The target is an anti-sigma factor antagonist from Micromonosporaceae: MSADAIVTYRTSADGRTLHALLLAPELDVDVADELRDSLEKAVAGSPCRELALDLAEVTFIDSYALGALVGARNSAAAAGLTMVLTRPSPPVRQAIAVTGLAEVFGVEPV

The starting binder is a 122-residue nanobody: QVQLVESGGALVQPGGSLRLSCAASGFLSNTGAMRWYRQAPGKEREWVATIVILFNVTAYEDSVKGRFTISRDDARNTVYLQMNSLKPEDTAVYYCAKQPPVSSPHIVYESWGQGTQVTVSS

The site is mostly helical and nonpolar. Numbering runs sequentially along each chain, with no antibody scheme. In the binder's CDR2, F55 lies against target L66, G67, V70 and L101, V52 against G100 and L101, V57 against V70 and V104, and A59 against E103 and V104. Target E103 also meets framework W47 and forms a salt bridge with R35 of CDR1. Binder A33 rests on the target's loop residue G100, and Q99 of CDR3 hydrogen-bonds to the target backbone at A97 and V98. All structures and outcomes here are computed predictions, and none comes from an assay.

Trial 1 makes the swaps V57I/S103R, and predicted binding is much weaker than for the parent sequence, the best design so far. Binder V57 sits against target V70 and V104, whereas S103 has no lasting contact. Isoleucine may crowd that patch, but the variant cannot be placed reliably and the arginine could also matter.

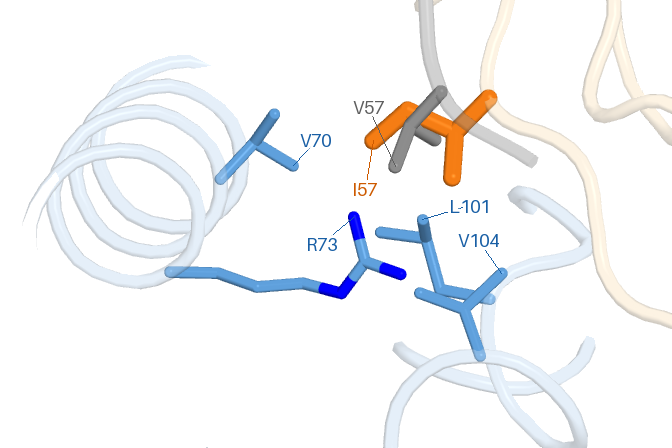
V57I beside target V70, R73, L101 and V104, with the old side chain gray, the new one orange and target residues blue. Throughout, dashed lines are the polar contacts of just the one model drawn; only those that persist from model to model count as bonds in the text.

In trial 2, T50K/V52L/T58W weakens predicted binding sharply. Binder V52 normally covers target G100 and L101, while T50 grazes G100 and E103, and T58 grazes R73. All three side chains grow, so crowding is plausible, although no dependable complex emerges to show it.

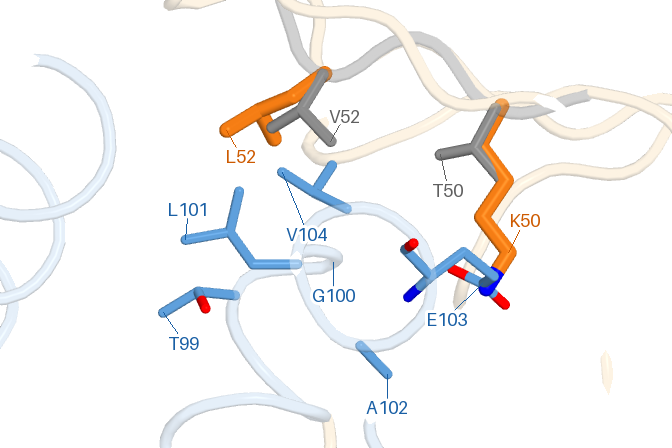
V52L and T50K, laid onto the parent's pose, with target residues T99 through V104.

Trial 3 changes CDR3 with P101R/P105G/H106G, and predicted binding is weaker. Of the original residues only P105 brushes the target, at Q94, and the variant's placement is uncertain, so contacts explain little. Losing two prolines and gaining two glycines may loosen the loop.

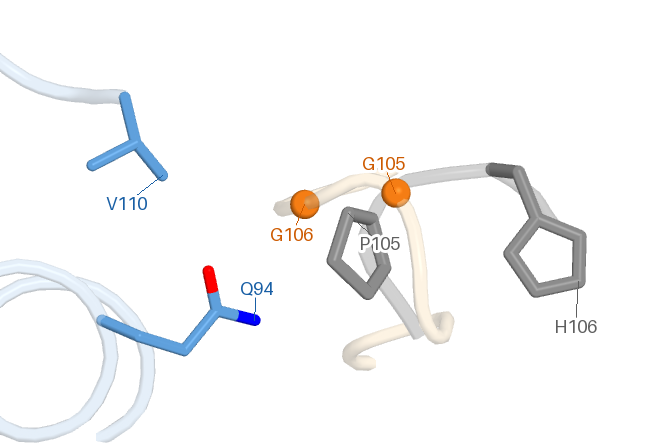
P105G and H106G with target Q94 and V110.

With A33F/Q99N/S103G in trial 4, predicted binding falls steeply. No convincing pose remains. A ring may not fit where binder A33 meets target G100, and asparagine, a carbon shorter than glutamine, may fail to reach the target backbone at A97 and V98.

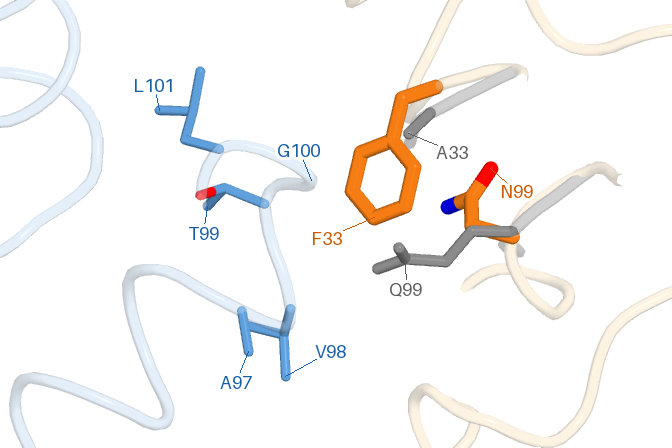
A33F and Q99N on the parent's pose, with target residues A97 through L101.

Trial 5, A33Y/F55N/T58D, gives far weaker predicted binding. The binder trades the ring covering target L66, G67, V70 and L101 for a small polar amide, and gains bulk by target G100. Any attraction between the new aspartate and target R73 seems insufficient, though the new contacts are unresolved.

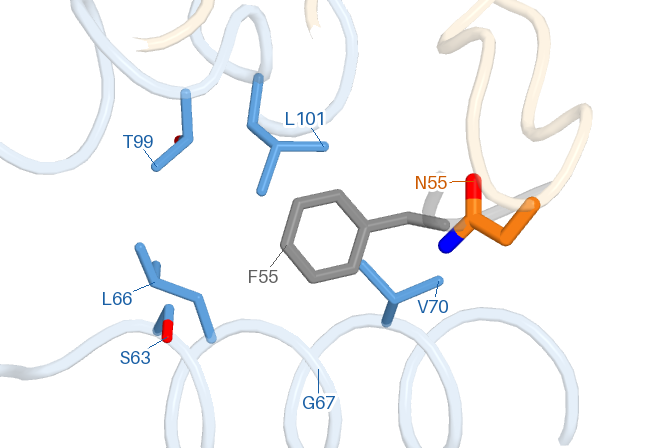
F55N on the parent's pose, among target L66, G67, V70 and L101.

Trial 6 pairs T50K/V57L, and predicted binding is again much weaker. Lysine near target E103 might look attractive, but binder R35 already pairs with that carboxylate, and leucine changes the shape presented to target V70 and V104. Either could explain why the variant finds no clear seat.

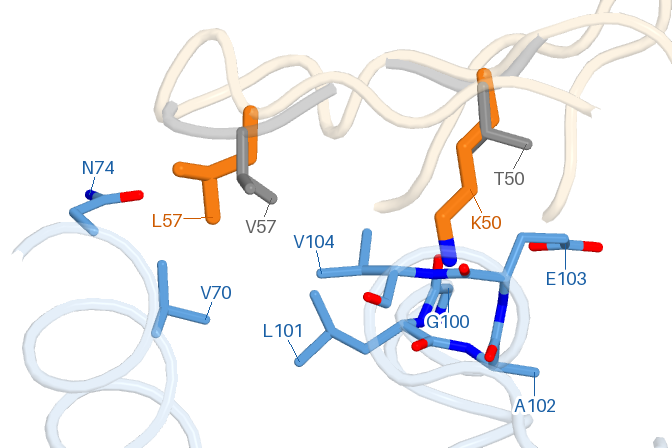
V57L and T50K on the parent's pose, near target V70, G100, E103 and V104.

For F55L/P105Q, trial 7, the prediction is weaker binding. Leucine keeps binder position 55 hydrophobic but lacks a flat face to lay over target G67 and its neighbours. That is a likelier cause than disturbing the light touch of binder P105 on target Q94, but there is no trustworthy pose to check.

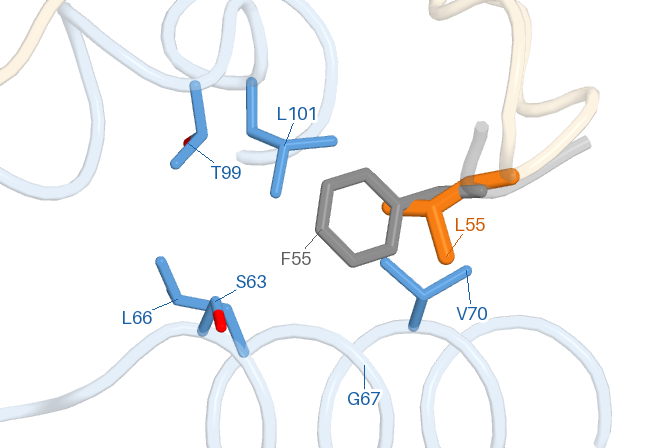
F55L on the parent's pose, facing target L66, G67, V70 and L101.

Trial 8 introduces A33Y/V52Q/S103V, which greatly weakens predicted binding. The bound arrangement becomes uncertain. Tyrosine may be too large beside target G100, and glutamine brings a polar group to where binder V52 made nonpolar contact with target L101.

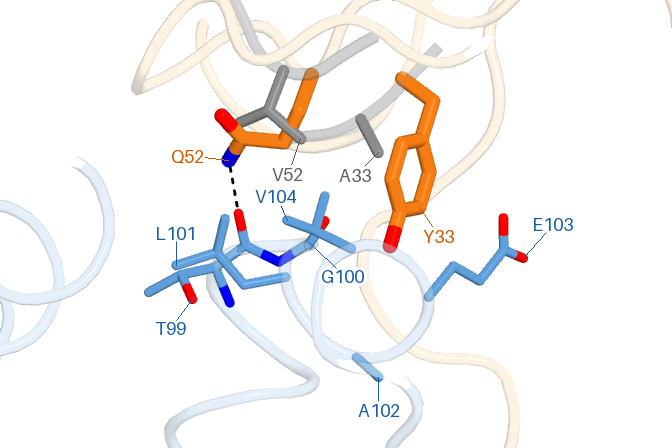
V52Q and A33Y with target residues T99 through V104.

In trial 9, A59H/S103F leaves predicted binding far weaker. The methyl of binder A59 tucks against target E103 and V104, where histidine may lack room. With no reliable complex, an effect of the new CDR3 phenylalanine cannot be excluded.

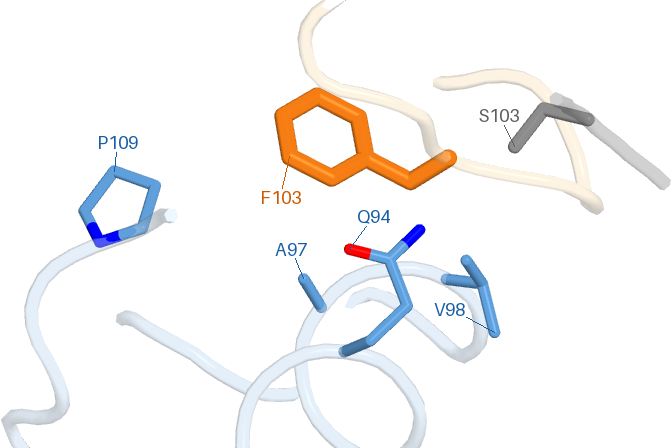
S103F on the parent's pose, with target Q94, A97, V98 and P109.

Trial 10 makes G32V/P101M/S103V, and predicted binding is much stronger. Binder G32 only skimmed target T99, and valine now packs against it, while the contact between binder A33 and target G100 is lost. Neither M101 nor V103 in the binder holds a steady contact. The added nonpolar surface at 32 is the visible explanation, but the CDR3 swaps could help indirectly. All three are carried into the parent sequence.

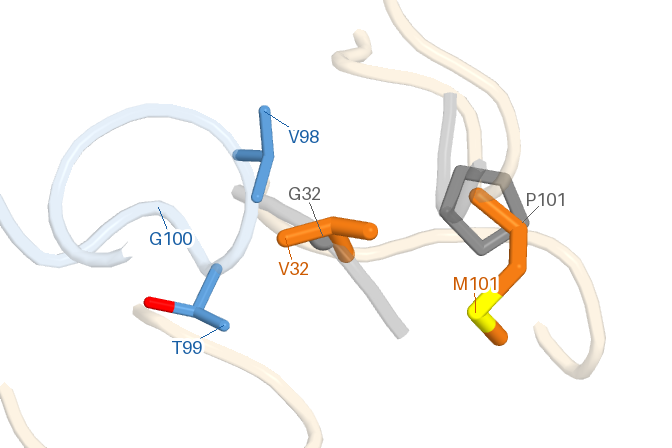
G32V and P101M with target V98, T99 and G100.

Against this new parent, trial 11's V32T/F55L/Q99Y yields much weaker predicted binding. The swaps alter the packing on target T99, remove the ring over target G67 and replace the amide that bonds to target A97 and V98. The variant has no well-defined pose, and these costs cannot be separated.

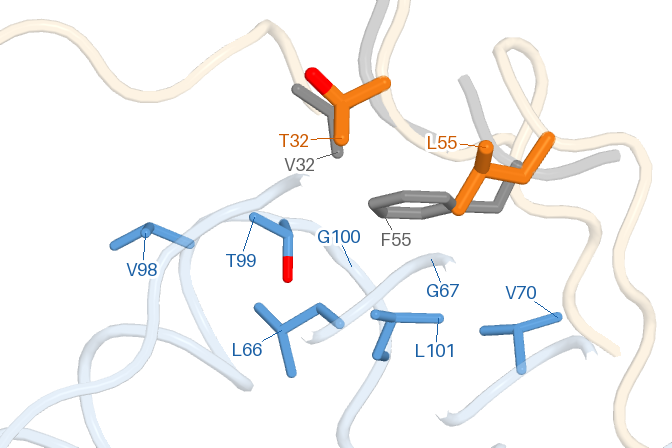
F55L and V32T on the parent's pose, near target L66, G67, V70, T99 and L101.

Trial 12 tests R35A/V52I/F55W, and predicted binding drops heavily. Alanine cannot keep the salt bridge to target E103, a plausible cause. The other two swaps both add bulk near target L101 and might compete for space, though the new contacts cannot be assigned.

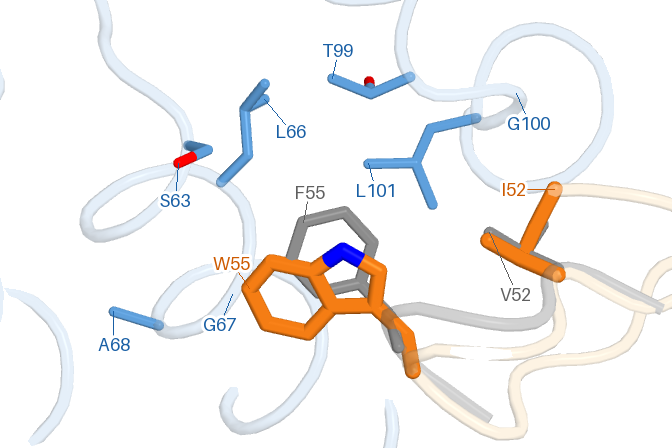
F55W and V52I on the parent's pose, near target L66, G67, G100 and L101.

With V32T/F55Y/Q99R in trial 13, predicted binding is far weaker. Binder Y55 keeps the hydrophobic contacts, reaches target T99 and hydrogen-bonds to the backbone of target S63. However, binder T32 only grazes target V98 and T99, binder R99 fails to keep the hydrogen bonding to target A97 and V98, and binder R35 stops packing against target E103. These losses seem to outweigh whatever the tyrosine offers.

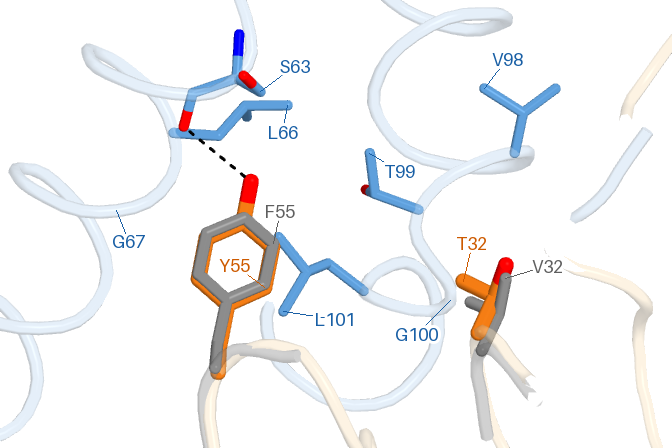
F55Y and V32T with target S63, L66, G67, V98, T99 and L101.

Trial 14, F55A/V57I, weakens predicted binding severely. A methyl can hardly cover the surface that binder F55 spans, from target S63 to V70 and L101. The nanobody is no longer placed with confidence, so the isoleucine's share is unknown.

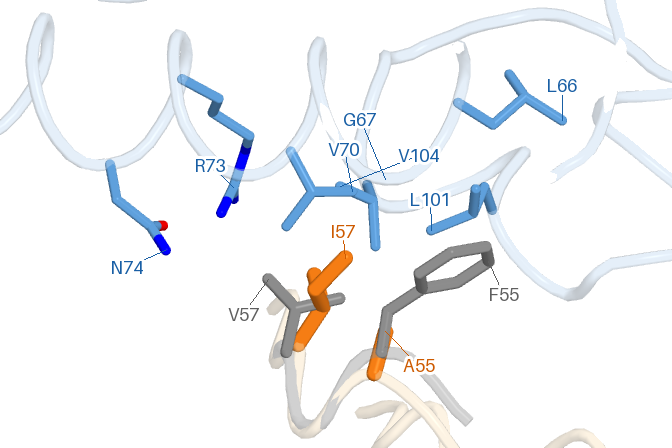
F55A and V57I on the parent's pose, near target L66, G67, V70, L101 and V104.

In trial 15, F55W/P105G strengthens predicted binding. Tryptophan keeps target L66, G67, V70 and L101 and trades S63 for T99, while glycine gives up faint contacts with target Q94 and V98. The broader ring probably covers the patch better, which would put trial 12's loss down to its companion swaps, though P105G may contribute here. Both swaps join the parent sequence.

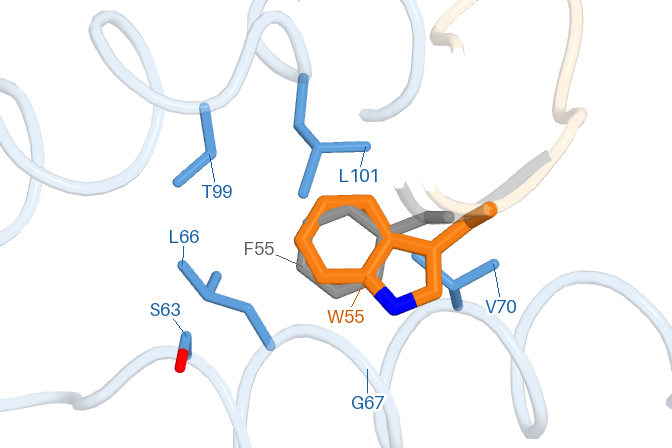
F55W among target S63, L66, G67, V70, T99 and L101.

Trial 16 applies V32I/W55F, and predicted binding becomes much weaker. Binder I32 still meets target T99, but the smaller ring at 55 does not, and a backbone hydrogen bond between binder T58 and target R73 disappears. This fits a preference for tryptophan, although isoleucine may carry its own cost.

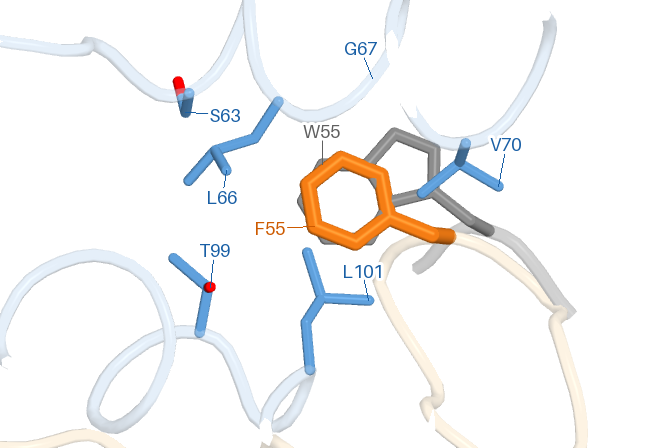
W55F among target S63, L66, G67, V70, T99 and L101.

The best design overall is that of trial 15, which carries G32V/F55W/P101M/S103V/P105G and has a confidently modelled interface, with much stronger predicted binding than the start: QVQLVESGGALVQPGGSLRLSCAASGFLSNTVAMRWYRQAPGKEREWVATIVILWNVTAYEDSVKGRFTISRDDARNTVYLQMNSLKPEDTAVYYCAKQPMVVSGHIVYESWGQGTQVTVSS

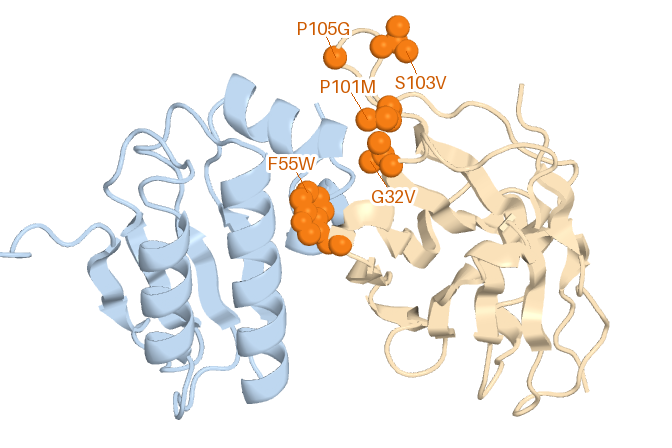
The final complex, with the target pale blue, the binder pale orange and side chains that differ from the start as orange spheres.

The predictions favor a broad aromatic, preferably tryptophan, at binder position 55 over target L66, G67, V70, T99 and L101. Around it they favor compact nonpolar binder residues: V32 on target T99, V52 on G100 and L101, V57 on V70 and V104, and A59 on E103 and V104. Binder V102 adds packing on target V98. The polar anchors to retain are binder R35, paired with target E103 alongside framework W47, binder Q99 on the target backbone at A97 and V98, and binder T58 at target R73.

Designs fare worse in the predictions when they lose the ring at binder position 55, put a ring at 33 or lysine at 50, enlarge 52, 57 or 59, or replace R35 or Q99. Because every trial combines swaps, each of these preferences remains an inference.